Substitutions in an antibody Fv against a cupin domain-containing protein

The binder covers a surface made of the target's N-terminus, the adjoining helix, and a patch of strands and loops with exposed glutamates and backbone groups. The target is a cupin domain-containing protein from Alphaproteobacteria, and the binder is an antibody Fv. All structures and binding effects here are computed, and would have to be confirmed by experiment.

Target sequence: MTSEEFKAICRGKGYALPKQVSFEALSRSVSHTHDQVSFVYVLEGEFILNTPAGRTCYGAGETCLLDADVEHAEEAGPSGAVILVARK

Starting design: VH: EVQLVQSGAEVKKPGSSVKVSCKASGYTFSKSNISWVRQAPGQGLEWMGEIELEYGLIYYAQKFQGRVTITADESTSTAYMELSSLRSEDTAVYYCARSPESGSSYIDYWGQGTLVTVSS VL: NFMLTQPHSVSESPGKTVTISCTRSSGNIEFNYVQWYQQRPGSAPTTVIYRYNQRPSGVPDRFSGSIDSSSNSASLTISGLKTEDEADYYCQSKDVSISAKVFGGGTKLTVL

Binder residues carry H: or L: for the heavy or light chain, each numbered sequentially; target residues have no prefix. Initially, CDR-H2 covers M1 and the helix, CDR-H3 reaches E62, and the light chain spans E46, the C57–E62 segment and S79. Each mutant is built on and compared with the working design, the best so far.

(1) H:E101P is predicted to boost binding greatly. The CDR-H3 glutamate only grazes Y58, and proline makes no lasting contact, but neighbouring H:S102 gains hydrogen bonds to the T63 backbone and H:E52 settles against M1. Proline may help by shaping the loop or by removing a negative charge near an acidic surface. The substitution is carried forward.

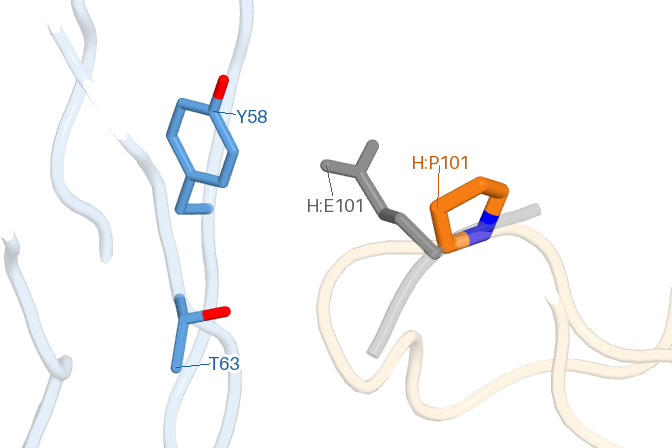
H:E101P with target Y58 and T63; close-ups show the old side chain in gray, the new in orange and target residues in blue. These views use one predicted model apiece and draw its polar contacts as dashes; the text goes by what most predictions agree on, which may be fewer bonds.

(2) L:N32D sharply reduces predicted binding. The CDR-L1 asparagine has only marginal contact with A60, and the mutant cannot be placed reliably on the target. Repulsion from the target's glutamates is possible, but the contacts offer no explanation.

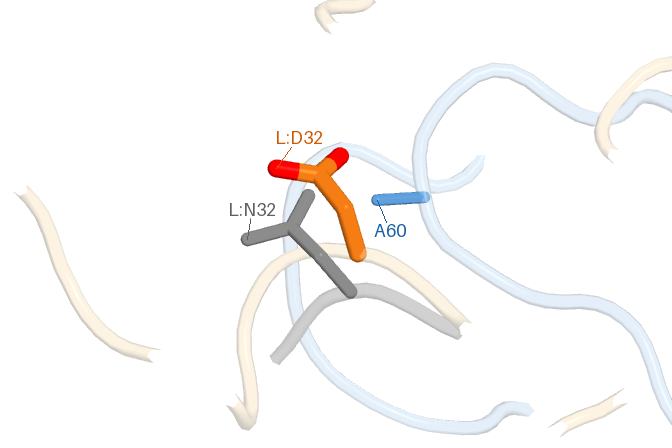
L:N32D, overlaid on the earlier pose, with target A60.

(3) L:Y33R is predicted to impair binding. The CDR-L1 tyrosine hydrogen-bonds to E46 and lies against E46, Y58, G59 and E62. Arginine forms salt bridges with both glutamates and takes over from H-bond donor L:R51 at the C57 backbone, but packs only against G59, while H:S102 releases T63. Complementary charge apparently cannot replace the ring's broad packing.

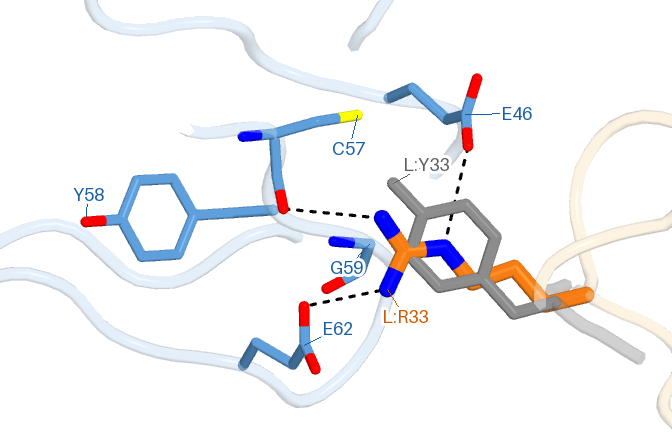
L:Y33R with target E46, C57, Y58, G59 and E62.

(4) With H:Y59D/H:S105G, predicted binding is greatly reduced. The substitutions remove a tyrosine bonded to E5 and the M1 backbone, and a serine hydroxyl bonded to E62. No dependable complex emerges. Aspartate may repel E5, although the two effects cannot be separated.

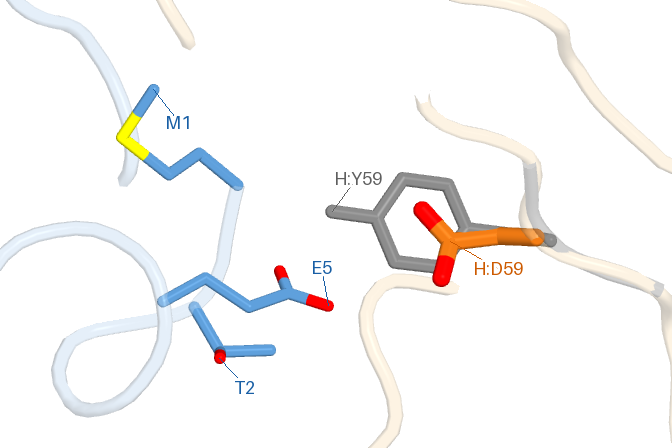
H:Y59D, overlaid on the earlier pose, with target M1, T2 and E5.

(5) H:Y59W/L:V96H is predicted to diminish binding severely. H:Y59 sits against E5, and L:V96 in CDR-L3 against A60 and G61. Both replacements are larger and either might crowd its site, but the mutant's placement is too uncertain to tell.

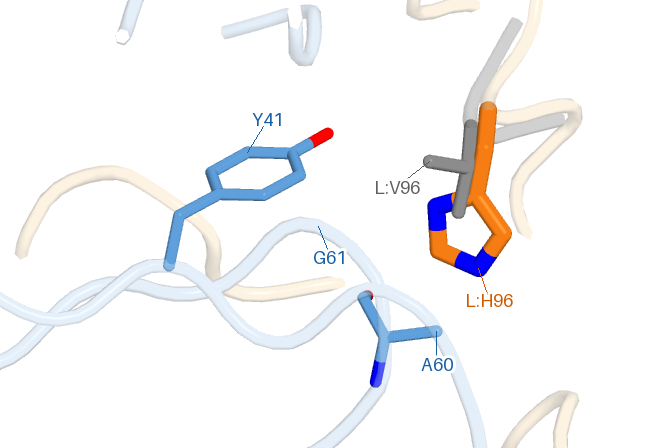
L:V96H, overlaid on the earlier pose, with target Y41, A60 and G61.

(6) H:Y55I reduces predicted binding. The CDR-H2 tyrosine spans a hydrophobic cluster of M1, I9 and F39, whereas isoleucine reaches only M1. H:E52 and H:L57 also stop packing against M1. The site seems to need the ring's reach as well as its hydrophobicity.

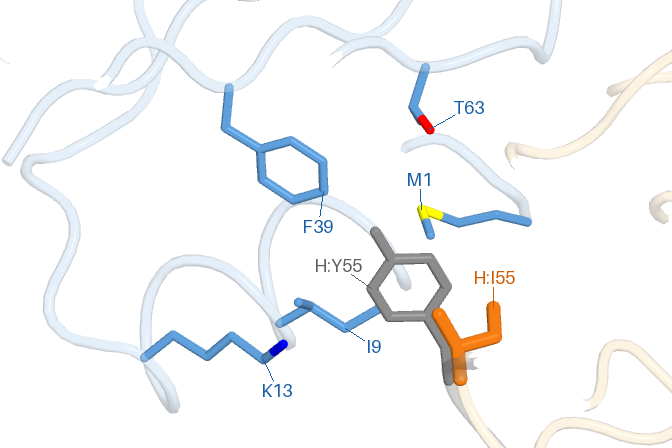
H:Y55I with target M1, I9, K13, F39 and T63.

(7) H:G103N/L:R51I is predicted to impair binding. Asparagine rests against E62, which glycine only brushes, but isoleucine gives up the CDR-L2 arginine's hydrogen bond to the C57 backbone. New bonds to E62 and G59 apparently fail to offset this and the loss of those linking H:S102 to T63 and L:F31 to G45.

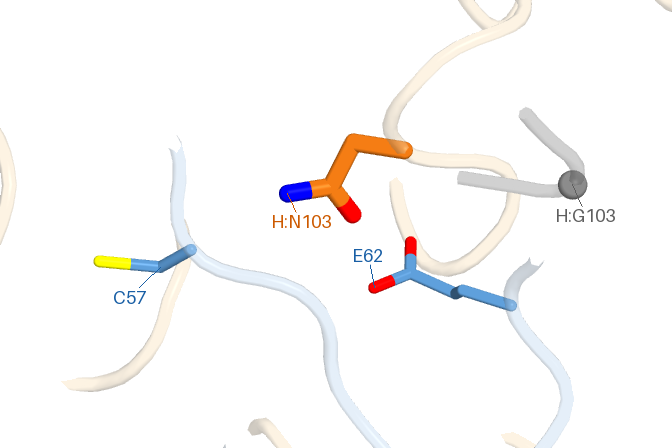
H:G103N with target C57 and E62, the old binder overlaid on the new pose.

(8) Predicted binding is much reduced by L:V96N. Asparagine trades valine's packing against A60 and G61 for a hydrogen bond to the A60 backbone, and the bonds from L:K94 to G61 and L:F31 to G45 disappear. A compact nonpolar group seems to suit this loop better than a polar amide.

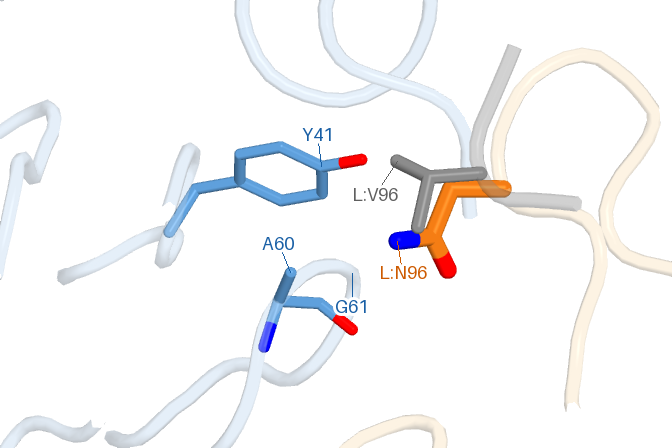
L:V96N with target Y41, A60 and G61.

(9) L:Y33K is predicted to diminish binding strongly. Of the tyrosine's contacts, lysine retains only packing against E46, and it forms no salt bridge. Hydrogen bonds to G45 and G61 also lapse. As with arginine, a flexible cation appears a poor stand-in for the flat ring.

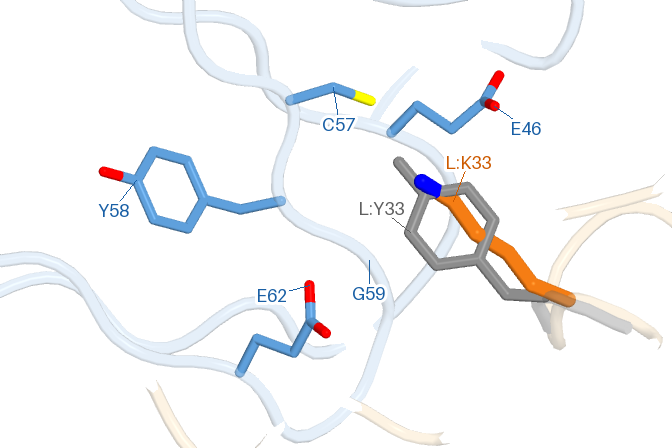
L:Y33K with target E46, C57, Y58, G59 and E62.

(10) L:R51L reduces predicted binding. Leucine cannot donate arginine's hydrogen bond to the C57 backbone and finds no stable contact, while other binder residues lose contacts with E62 and G45. This suggests that a long polar side chain is useful here.

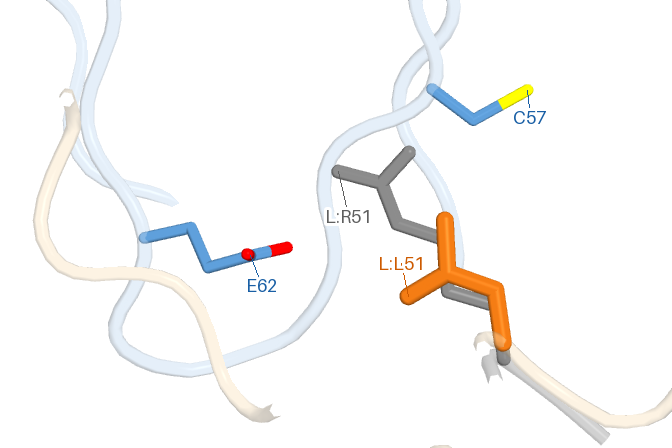
L:R51L with target C57 and E62.

(11) For H:S105R/L:E30R, predicted binding is reduced. The arginines still touch E62 and S79, respectively, but lose the original hydrogen bonds, and bonds to T63 and G45 go too. Placing arginine beside E62 yields no salt bridge in this mutant.

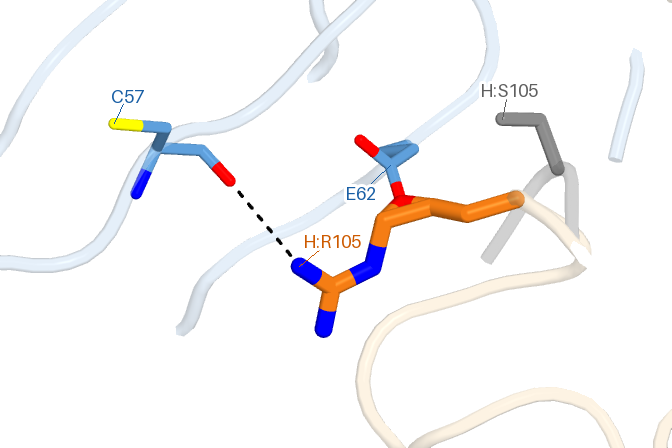
H:S105R with target C57 and E62.

(12) L:S99P is predicted to impair binding. Proline lies against M1 and T2 but lacks the CDR-L3 serine's hydrogen bond to the M1 backbone, and H:E52 loses its packing there. With neither a hydroxyl nor a backbone NH, proline may anchor the N-terminus less well.

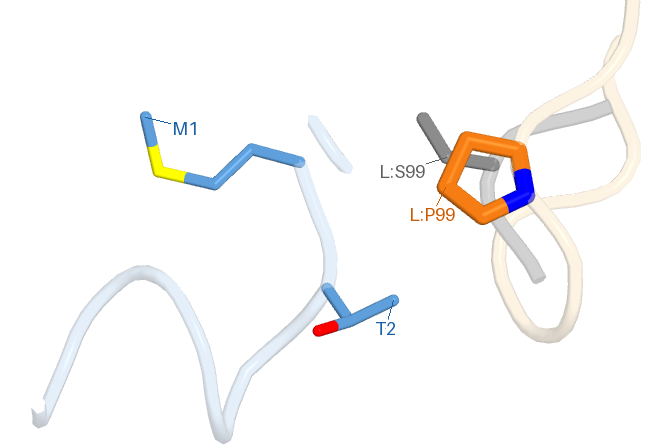
L:S99P with target M1 and T2.

(13) H:G103D/H:S104M greatly reduces predicted binding. Both original CDR-H3 residues only skim the target around E62, and the mutant has no trustworthy placement. Charge repulsion, added bulk or lost glycine flexibility could contribute; the contacts do not distinguish them.

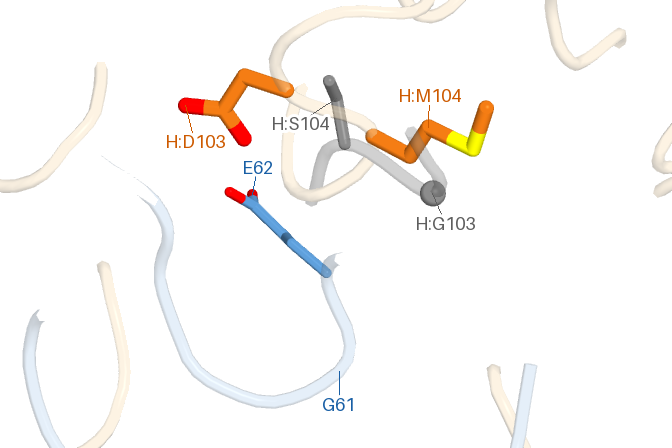
H:G103D/H:S104M, overlaid on the earlier pose, with target G61 and E62.

(14) H:S102Q/L:V96Y is predicted to diminish binding substantially. Glutamine loses serine's bonds to T63. Tyrosine preserves packing against A60 and G61 and adds a bond to the A60 backbone, yet L:K94 and L:F31 lose their hydrogen bonds. The same losses accompany L:V96N, hinting that replacing valine unsettles the light chain, though neither substitution is isolated here.

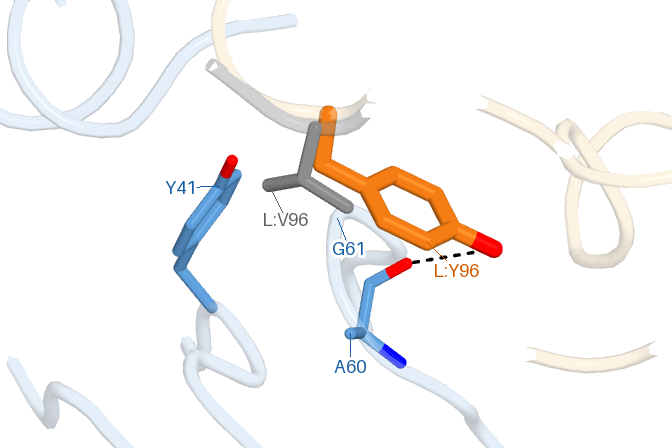
L:V96Y with target Y41, A60 and G61.

(15) With H:Y59H/H:S102L, predicted binding is improved. Histidine keeps the hydrogen bond and packing with E5 but not the bond to M1. Leucine gives up the T63 bonds and sits loosely near T56 and Y58. Meanwhile, the H:S104 backbone bonds to E62 and H:S105 packs against it, so a closer CDR-H3 fit may outweigh the losses. Neither substitution can be credited alone, and both join the working design.

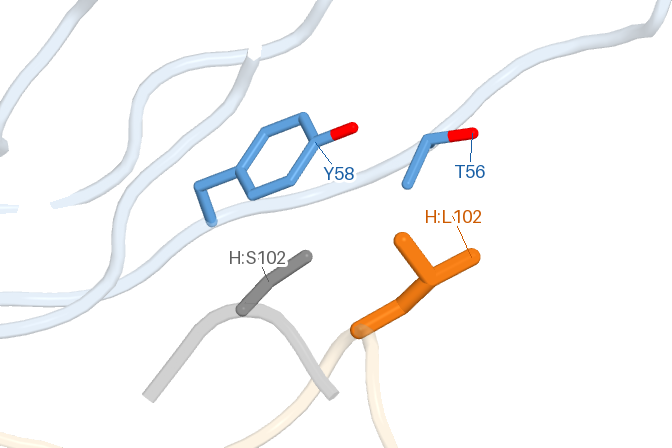
H:S102L with target T56 and Y58, the old binder overlaid on the new pose.

(16) H:Y55V is predicted to impair binding severely. Valine touches M1 and I9 but falls short of F39, and the backbone bond between L:F31 and G45 is lost. Like isoleucine, it is probably too small to cover the cluster.

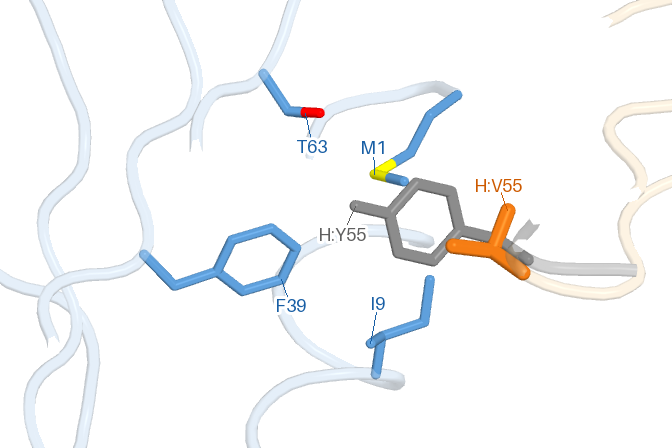
H:Y55V with target M1, I9, F39 and T63.

(17) Predicted binding is reduced by L:S99T. Threonine bonds to the backbone of T2 as well as M1, but loses serine's packing against M1, while L:F31 loses contact with G45 and S79. The extra methyl group may shift the light chain's seating.

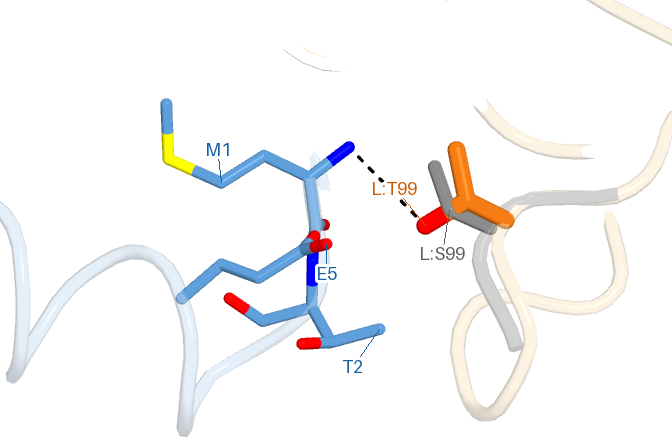
L:S99T with target M1, T2 and E5.

(18) H:Y55V/H:S104Y is predicted to diminish binding greatly. It removes the ring covering M1, I9 and F39 and enlarges a serine whose backbone bonds to E62, leaving the bound arrangement uncertain. H:Y55V alone is already very unfavorable, so the effect of H:S104Y is unclear.

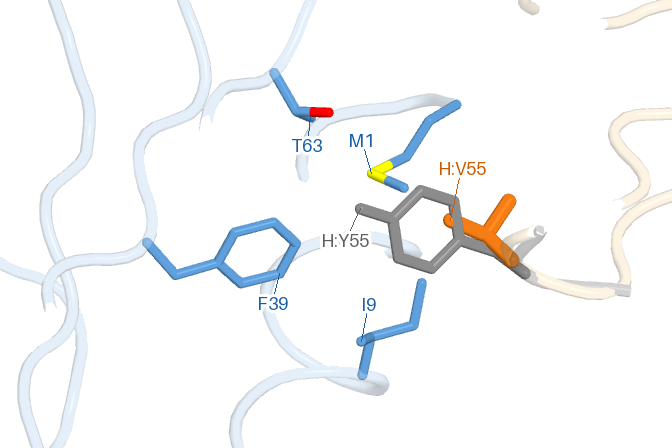
H:Y55V, overlaid on the earlier pose, with target M1, I9, F39 and T63.

The best design overall is mutant 15, carrying H:Y59H/H:E101P/H:S102L. Its predicted binding is greatly improved over the start, and its interface is modelled with confidence.

Final design: VH: EVQLVQSGAEVKKPGSSVKVSCKASGYTFSKSNISWVRQAPGQGLEWMGEIELEYGLIHYAQKFQGRVTITADESTSTAYMELSSLRSEDTAVYYCARSPPLGSSYIDYWGQGTLVTVSS VL: NFMLTQPHSVSESPGKTVTISCTRSSGNIEFNYVQWYQQRPGSAPTTVIYRYNQRPSGVPDRFSGSIDSSSNSASLTISGLKTEDEADYYCQSKDVSISAKVFGGGTKLTVL

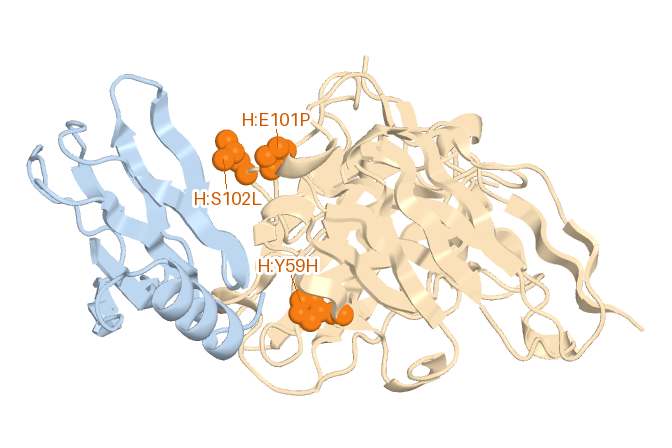
The final complex, with the target pale blue, the binder pale orange and side chains that differ from the start as orange spheres.

At the target's N-terminal end, the predictions favor an aromatic ring at H:55 spanning M1, I9 and F39, histidine or tyrosine at H:59 bonding to E5, and a small serine at L:99 against M1. Across the strands and loops, they favor tyrosine at L:33 over E46 and Y58, arginine at L:51 reaching the C57 backbone, and compact valine at L:96 against A60 and G61. In CDR-H3, they favor proline over glutamate at H:101, with serines at H:104 and H:105 holding E62. The bonds to T63 appear dispensable, whereas the backbone bond from L:F31 to G45 is lost in many poorer mutants.

The predictions argue against replacing H:Y55 or L:R51 with shorter aliphatic residues, enlarging L:V96 or L:S99, and trading L:Y33 for a positive charge merely because glutamates lie nearby. New aspartates at the interface also look unfavorable, although only one is tested alone. On this surface, an added hydrogen bond or salt bridge seldom appears to repay the loss of existing packing.